# Reading an antibody interface with a bacterial DUF951 protein

An arginine on a β-strand of the target, a bacterial DUF951 domain-containing protein, offers a binder two kinds of chemistry: a charged tip to pair with and a hydrocarbon stem to lean against.

Target sequence: MGILPVQVGDYVMLRKPHACGENRWQVVRLGADVGLVCARCQRRILMPRDEFDRRLRRRLPEERQEGETSGD

Starting antibody Fv: VH: QVQLVQSGAEVKKPGASVKVSCKASGYTSTEYFIHWVRQAPGQGLEWMGYIIIDANLKNYHQNFKDRVTMTRDTSISTAYMELSRLRSDDTAVYYCARDPLFTEIDGFFDPWGQGTTVTVSS VL: DIVMSQSPSSLSASVGDRVTITCKSSQSITREDDGKNILAWYQQKPGKSPKLLIYWASSRLSGVPDRFSGSGSGTDFTLTISSLQPEDFATYYCQQSLNPTTFGQGTKLEIK

In silico complex, binder last:
């Protein structure tokens, strides 16, 4: 998997699934650290950019940036 | 000290829209959520959704998804919530509340704005 | 949505009393990856906005008197006020912050 430009609002997968079973993360911050919010449980993580680059599995096909978390 | 100051009370007719503002002061960072929560007279708290201020990313509760729009203007540290096609049961106090993005209290709301009373009547 | 059920809906008490308010979620609100109970308690006085008291079920926010304590895990949570003061008469709400965020219906604590 090549290096892909990642933007705020993108959904990405990491190489290992999150403990809640979800592997879709929304990128909410880019900089020296990358901020991610789990699409399912809203867990927030902040990791160094070099760690993010190593853990990034792929950028997901374009998804809507809103309405992800509605209801039951 | 971070404070959230909301726009003043509104009286609207059914079918109209309302736009409530929420200005953050004493804060230079944009790394937080603004949540919108409403409270009908004599009732409990109802979460409407959030906007991530820095990222301009939104998440609306399904009950409001087709009528609510949340926006922000970072140049004046202000978030907005607009609710359209108002009906009488939208009469409530509307609050904004801050949720710091990467802190010990993430997911919980501190501080809250003072509230904006919206009355929808014919 | 996760339903948060508070009991009682209201109660009357005197200054100095010990008060216990309960909150039950329709499913576990323990966050799977870190084991945190994602529950908060808020105090709201008439005409005022809510104020955060307790987060992660049992952690007191800085400045909150130690007579306020929270406990519980999974689906069953309590807020205890060990010796009620005049300024504690208010409505109390629990909140879970899993997606989507929901609140209990509130418990109104009144002067006897």
């Amino acid at each position: 998997m090549g290096i892909l430009p990642v933007q705020v609002g993108d959904y990405v997968m990491l190489r290992k699934p999150h403990a809640c079973g979800e592997n879709r993360w929304q990128v909410v911050r880019l900089g020296a650290d990358v901020g991610l919010v789990c699409a399912r449980c809203q867990r927030r993580i902040l990791m160094p950019r070099d760690e993010f680059d190593r853990r990034l599995r792929r950028r997901l096909p374009e998804e809507r940036q809103e309405g992800e978390t509605s209801g039951d | 000290q971070v404070q959230l100051v909301q726009s003043g009370a509104e009286v609207k007719k059914p079918g109209a829209s309302v736009k409530v503002s929420c200005k953050a002061s004493g804060y230079t960072s944009t790394e937080y959520f603004i949540h919108w929560v409403r409270q009908a007279p004599g009732q409990g708290l109802e979460w409407m959704g959030y906007i991530i201020i820095d990222a301009n990313l939104k998440n609306y509760h399904q009950n409001f998804k087709d009528r609510v729009t949340m926006t922000r203007d970072t140049s004046i540290s202000t978030a907005y919530m607009e609710l359209s096609r108002l009906r009488s049961d939208d009469t409530a106090v509307y609050y904004c509340a801050r949720d710091p993005l990467f802190t010990e209290i993430d997911g919980f709301f501190d501080p809250w704005g003072q509230g904006t009373t919206v009355t929808v009547s014919s | 949505d996760i339903v948060m059920s508070q009991s009682p809906s209201s109660l009357s008490a005197s200054v100095g009393d010990r008060v216990t308010i309960t909150c039950k979620s329709s499913q576990s609100i323990t966050r799977e990856d870190d084991g945190k109970n994602i529950l908060a308690w808020y105090q709201q006085k008439p005409g005022k906005s809510p104020k955060l008291l307790i987060y992660w079920a049992s952690s007191r926010l800085s400045g909150v008197p130690d007579r306020f304590s929270g406990s519980g895990s999974g689906t069953d949570f309590t807020l205890t006020i060990s010796s009620l003061q005049p300024e504690d008469f208010a409505t109390y709400y629990c909140q879970q912050s899993l997606n989507p965020t929901t609140f209990g219906q509130g418990t109104k604590l009144e002067i006897k």

Every structure and outcome here is a computational prediction, with no experiment behind it. Binder residues carry H: or L: for the heavy or light chain, target residues have no prefix, and numbering runs sequentially along each chain.

That arginine is R44. In the starting model it forms a salt bridge with H:D99 and touches H:F33, H:F102 and H:D106. CDR-H2 covers V8, G9, Q26 and V28, while CDR-L1 gathers around R43. Each candidate is made from, and compared with, the working design, meaning the best so far.

## 1. H:N59K

H:N59K leaves computed binding about the same. The CDR-H2 asparagine has no consistent partner, and the longer lysine only grazes Q42, apparently adding little. L:D33 also stops packing against target H18. The mutation is not kept.

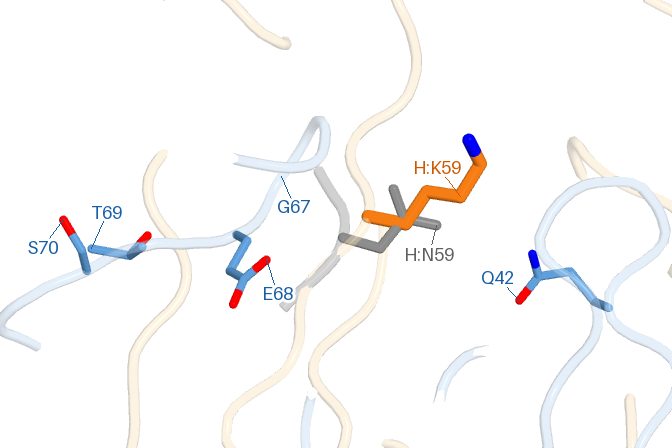
H:N59K near Q42 and E68, with the old side chain gray, the new one orange and target residues blue. These views use one predicted model apiece and draw its polar contacts as dashes; the text follows the consensus of the predictions, so the two can differ.

## 2. H:L57R and H:D99G

With H:L57R and H:D99G, the modelled interface deteriorates sharply. No reliable pose emerges, so only the old contacts offer clues. Arginine puts charge where leucine lay against V8, G9, Q26 and V28, and glycine removes CDR-H3's salt bridge to R44. Either could be responsible.

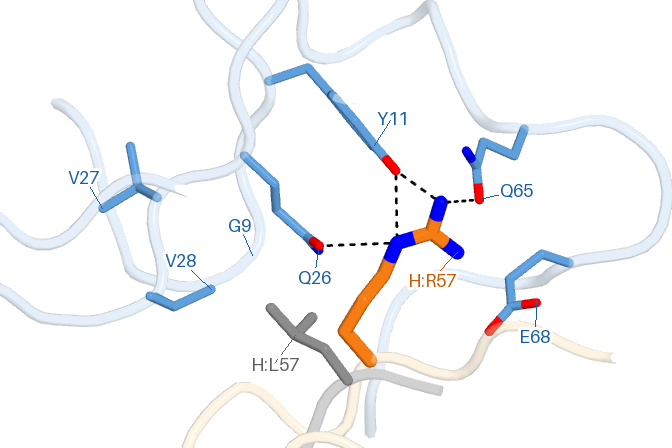
H:L57R beside G9, Q26 and V28.

## 3. H:F102M and L:N99T

The pair H:F102M and L:N99T is predicted to weaken binding greatly, leaving the antibody's placement uncertain. The CDR-H3 phenylalanine normally rests on G35, R44, I45 and L46, a strand surface that may suit a flat ring better than flexible methionine. However, L:N99, which touches Q42, changes too.

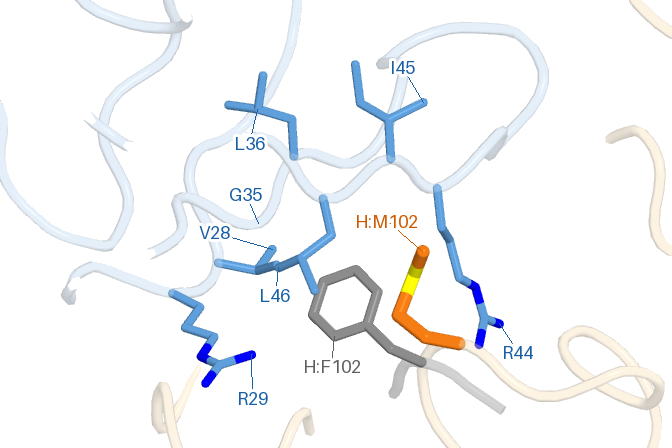
H:F102M among G35, R44, I45 and L46.

## 4. H:D106E and L:N99D

Computed binding holds roughly level with H:D106E and L:N99D. Glutamate lies against R44 as aspartate did, while L:D99 trades Q42 for contact with C41 and a salt bridge to R40. The pose shifts and H:L57 leaves G9 and V28, so gains and losses may cancel. Neither mutation is retained.

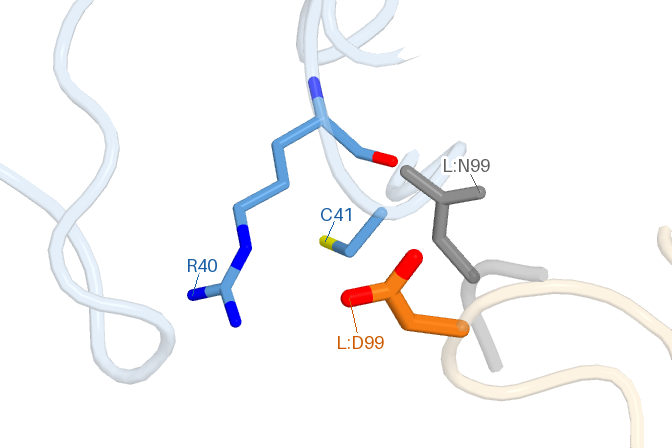
L:N99D near R40 and C41, with the old binder overlaid on the new pose.

## 5. H:D106S and L:N99D

Combining H:D106S with L:N99D also makes little predicted difference. Serine still touches R44, but in this shifted pose L:D99 finds no lasting partner, suggesting that its bridge to R40 is undependable. The starting sequence remains the working design.

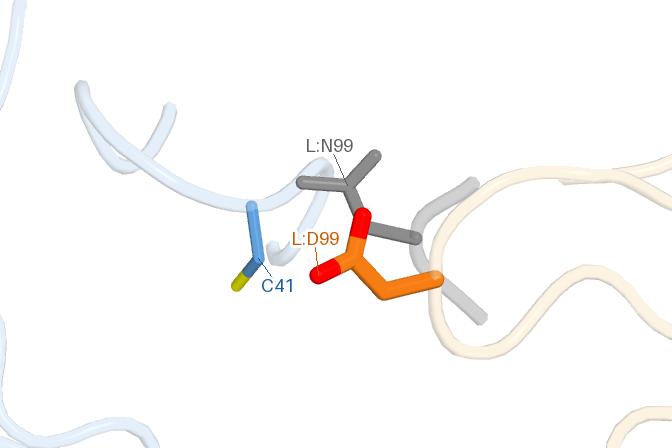
L:N99D beside C41, with the old binder superposed on the new pose.

## 6. H:K58L and H:F102V

The modelled interaction gets weaker with H:K58L and H:F102V. As the pose moves, position H:58 swaps a glancing contact with G67 for a backbone hydrogen bond to Q65. Valine merely brushes R29 and L46, and L:D33 loses target H18. Losing the ring's broad coverage is a plausible cause, though it is not isolated.

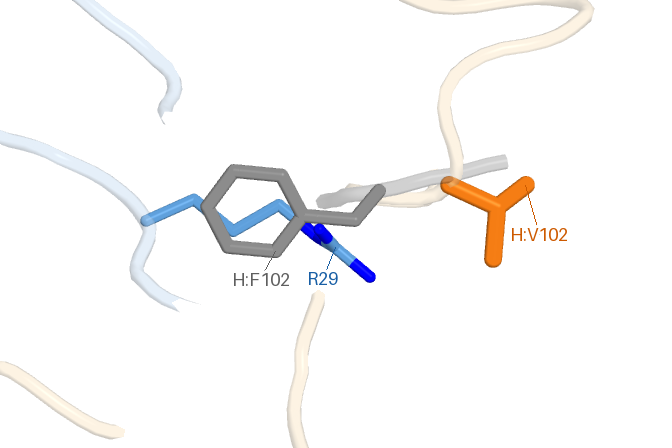
H:F102V near R29, with the old binder laid over the new pose.

## 7. L:P100L

L:P100L is predicted to strengthen binding. The CDR-L3 proline makes no persistent contact, whereas leucine nestles against C41, forms a backbone-to-backbone hydrogen bond with it, and makes a backbone hydrogen bond to Q42. Proline lacks an amide hydrogen and restricts the chain, so replacing it may let this loop pair with the target.

The pose also adjusts: H:F33 and H:I52 reach V37 and H:A55 bonds to Q26, while H:L57 leaves G9 and V28. This candidate becomes the working design.

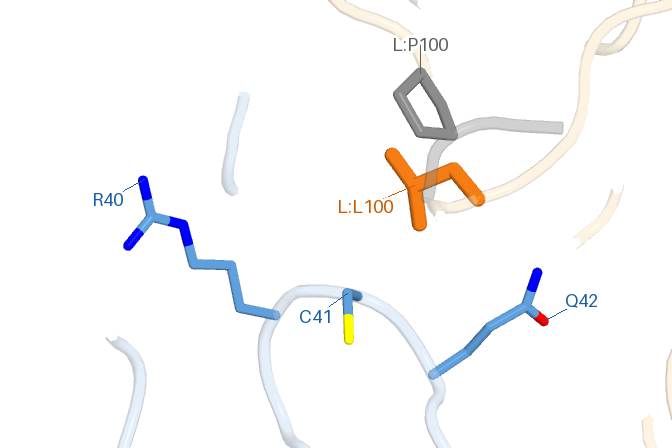
L:P100L beside R40, C41 and Q42, with the old binder overlaid on the new pose.

## 8. H:N59D

Computed binding goes down with H:N59D. In the working design, the asparagine now hydrogen-bonds to the backbone of R40; aspartate bonds to Q42 instead. An amide can donate a hydrogen bond to a backbone carbonyl and a carboxylate cannot, which may explain the loss.

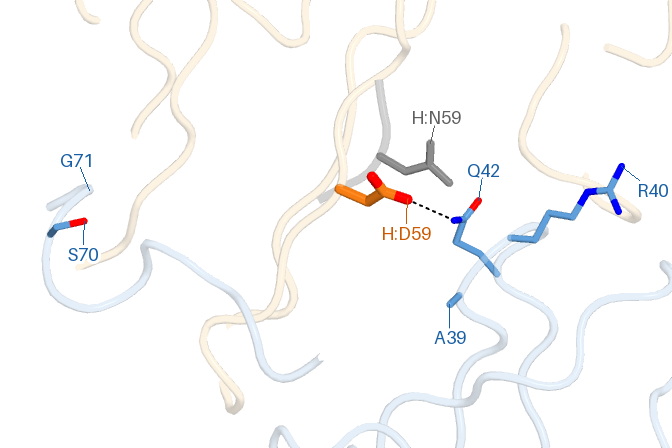
H:N59D near A39, R40 and Q42.

## 9. H:D106K

H:D106K is predicted to destabilize the complex. By now this CDR-H3 aspartate both touches R44 and forms a salt bridge with it. Lysine keeps the contact but replaces attraction with like charge, the likely cost. H:L101 also moves from R44 to V28.

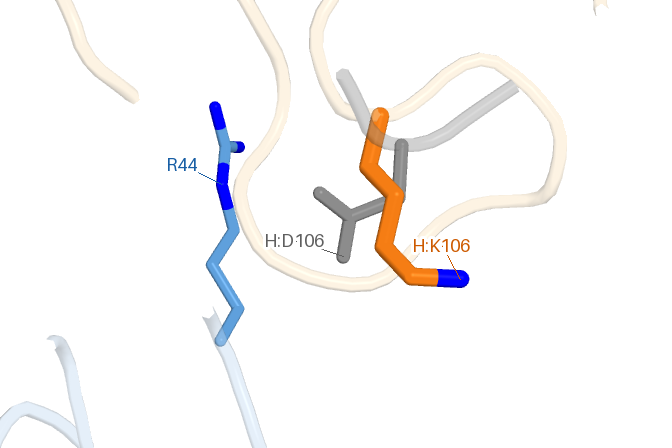
H:D106K next to R44.

## 10. H:A55T and H:L57H

The modelled interface improves with H:A55T and H:L57H, both in CDR-H2. Alanine contacts only Q26; threonine hydrogen-bonds there and extends the packing to G9 and V28. Histidine retains leucine's contacts with Y11 and Q26, reaches A39, and hydrogen-bonds to Y11, Q65 and the A39 backbone. Nearby, H:K58 meets E68.

This partly polar patch seems to reward side chains that both pack and hydrogen-bond. The mutations are carried forward together, their separate shares unknown.

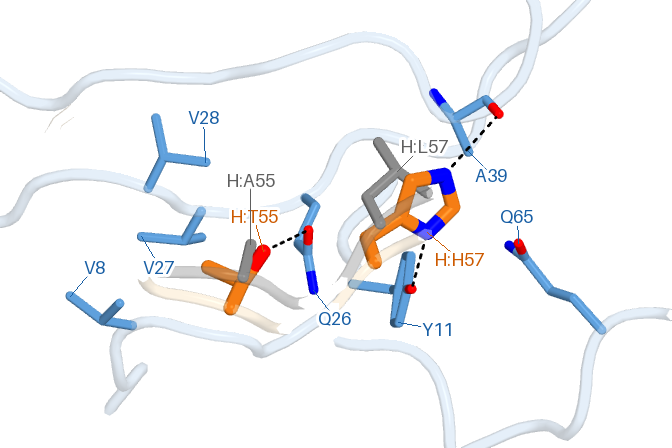
H:A55T and H:L57H among Y11, Q26, V28, A39 and Q65.

## 11. H:F102K and L:N99L

H:F102K with L:N99L sends computed binding steeply down, and no trustworthy pose remains. Lysine would bring charge into the largely nonpolar site that phenylalanine fills between V28, G35, I45 and L46, right beside positive R44. Replacing L:N99, now against C41, may contribute too.

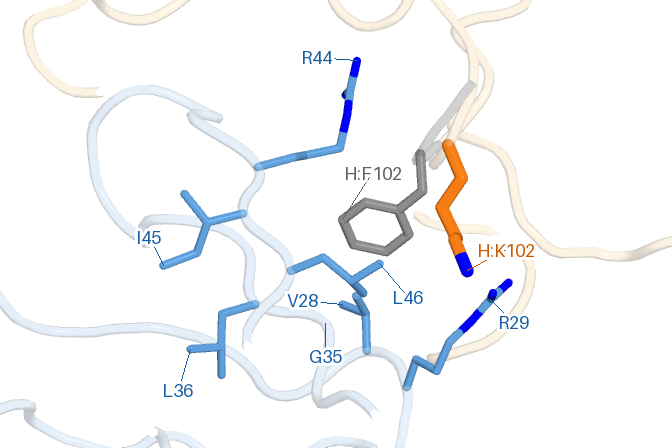
H:F102K with V28, G35, R44 and L46.

## 12. H:F102M and L:R31S

The modelled interaction becomes far weaker with H:F102M and L:R31S. The ring's strand contacts and the CDR-L1 arginine's contact with R43 are both at stake, and the new arrangement is unresolved. Methionine has now fared badly with different partners, which points toward position H:102 without proving it.

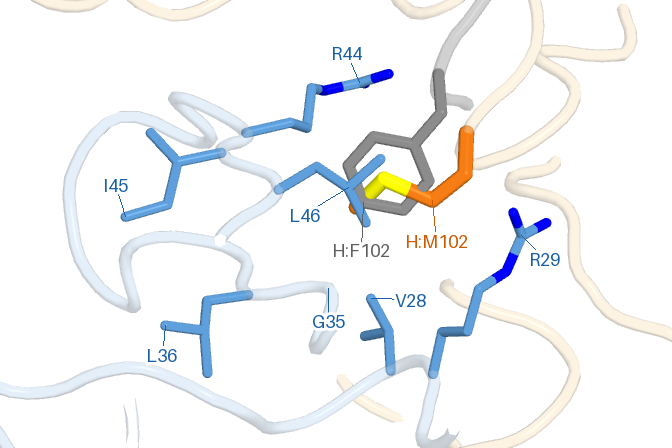
H:F102M facing V28, G35, R44 and L46.

## 13. H:K58L and L:R31Y

Predicted binding is essentially unchanged by H:K58L and L:R31Y. Leucine gives up lysine's contact with E68, while tyrosine keeps arginine's place against R43 without the like charge. These effects may offset each other, or both may be small. The working design stands.

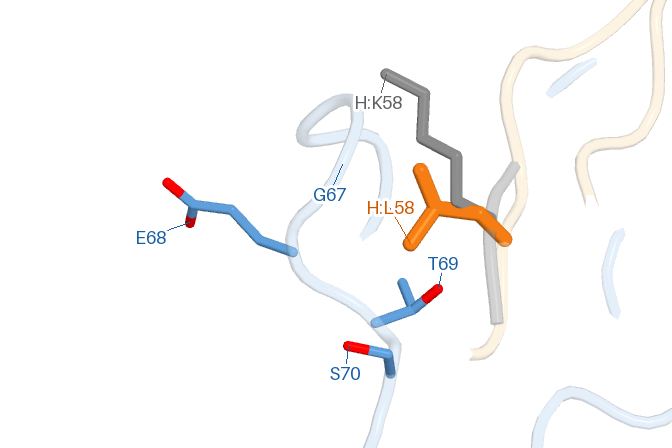
H:K58L near G67 and E68.

## 14. H:N56G and H:D106A

Together, H:N56G and H:D106A are predicted to destabilize the complex severely, with no dependable pose. Alanine cannot keep the salt bridge to R44, although serine was tolerated in candidate 5, before that bridge formed. H:N56 has no regular target contact, but glycine could loosen CDR-H2, so the cause stays open.

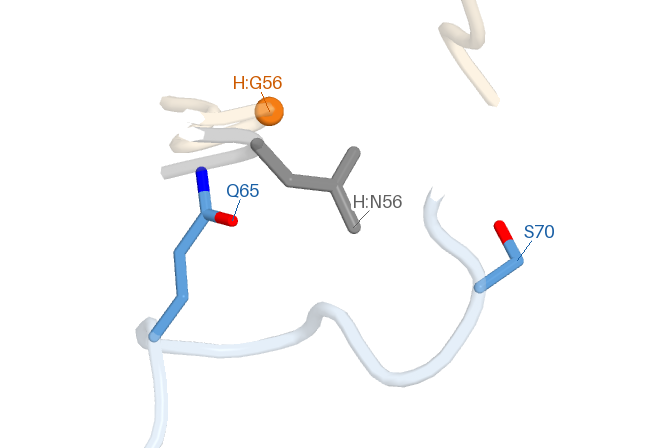
H:N56G with Q65 and S70.

## 15. H:F33L and H:T55A

Computed binding falls a long way with H:F33L and H:T55A, and the complex cannot be modelled with confidence. CDR-H1 loses the ring that lay against V37 and R44, and CDR-H2 loses threonine's hold on G9, Q26 and V28. Earlier designs docked with H:A55, so suspicion leans toward H:F33L.

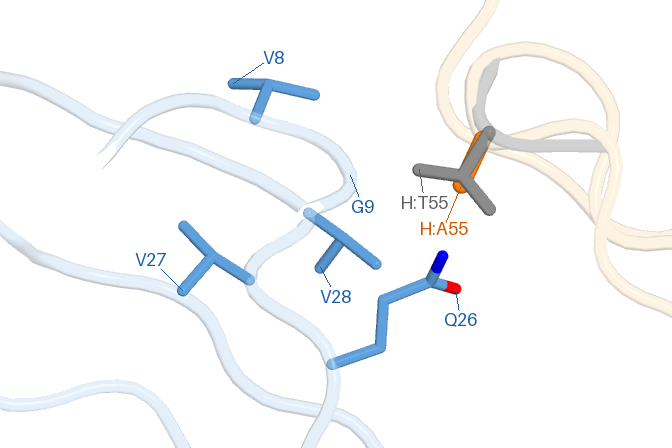
H:T55A near G9, Q26 and V28, with the candidate overlaid on the earlier pose.

## 16. H:Y50S and H:D54I

With H:Y50S and H:D54I, the modelled interaction gets stronger. In CDR-H2, small serine hydrogen-bonds to Q42 where bulky tyrosine pressed against it, and isoleucine finds nonpolar V8 where aspartate had no stable partner. H:F33 and H:N59 also engage Q42, perhaps using the freed space, and H:E31 packs against R29.

In exchange, H:F33 leaves V37, H:F102 leaves I45, and L:L100 loses its hydrogen bond to Q42. Both mutations are kept, and neither can be credited alone.

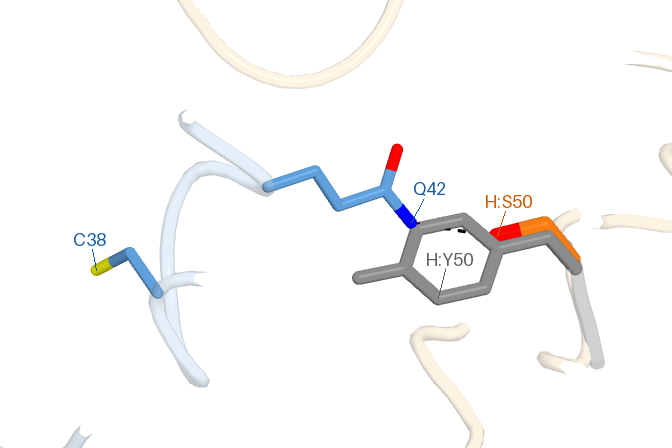
H:Y50S beside C38 and Q42.

## The resulting design

Candidate 16 ranks highest, carrying H:Y50S, H:D54I, H:A55T, H:L57H and L:P100L. Its predicted binding is far stronger than the start's, and its interface is modelled with confidence.

Final sequence: VH: QVQLVQSGAEVKKPGASVKVSCKASGYTSTEYFIHWVRQAPGQGLEWMGSIIIITNHKNYHQNFKDRVTMTRDTSISTAYMELSRLRSDDTAVYYCARDPLFTEIDGFFDPWGQGTTVTVSS VL: DIVMSQSPSSLSASVGDRVTITCKSSQSITREDDGKNILAWYQQKPGKSPKLLIYWASSRLSGVPDRFSGSGSGTDFTLTISSLQPEDFATYYCQQSLNLTTFGQGTKLEIK

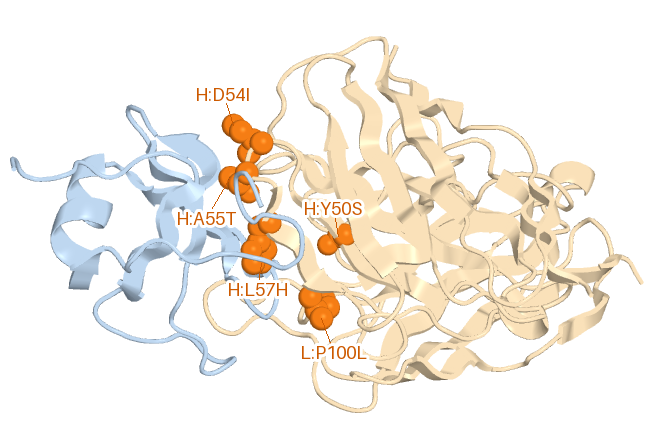
The whole final complex, with the target pale blue, the binder pale orange and side chains that differ from the start as orange spheres.

## What this target wants from a binder

Around R44, the predictions favor aromatic rings at H:102 and H:33 and acidic side chains at H:99 and H:106. Of these positions, only H:106 is changed alone, so the case for the others rests on paired mutations and contacts.

In CDR-H2, they favor chemistry that matches a mixed surface: nonpolar H:I52 and H:I54 for V28, V37 and V8; threonine at H:55 and histidine at H:57 to pack and hydrogen-bond around Q26; and a small hydroxyl at H:50 with an amide at H:59 near Q42. At L:100, they prefer leucine, whose backbone pairs with C41, to proline.

The models argue against positive charge at H:106, aspartate at H:59, and giving up the ring at H:102. Mutations at H:58, L:31 and L:99 bring no predicted gain in the combinations tried, even when a new salt bridge appears.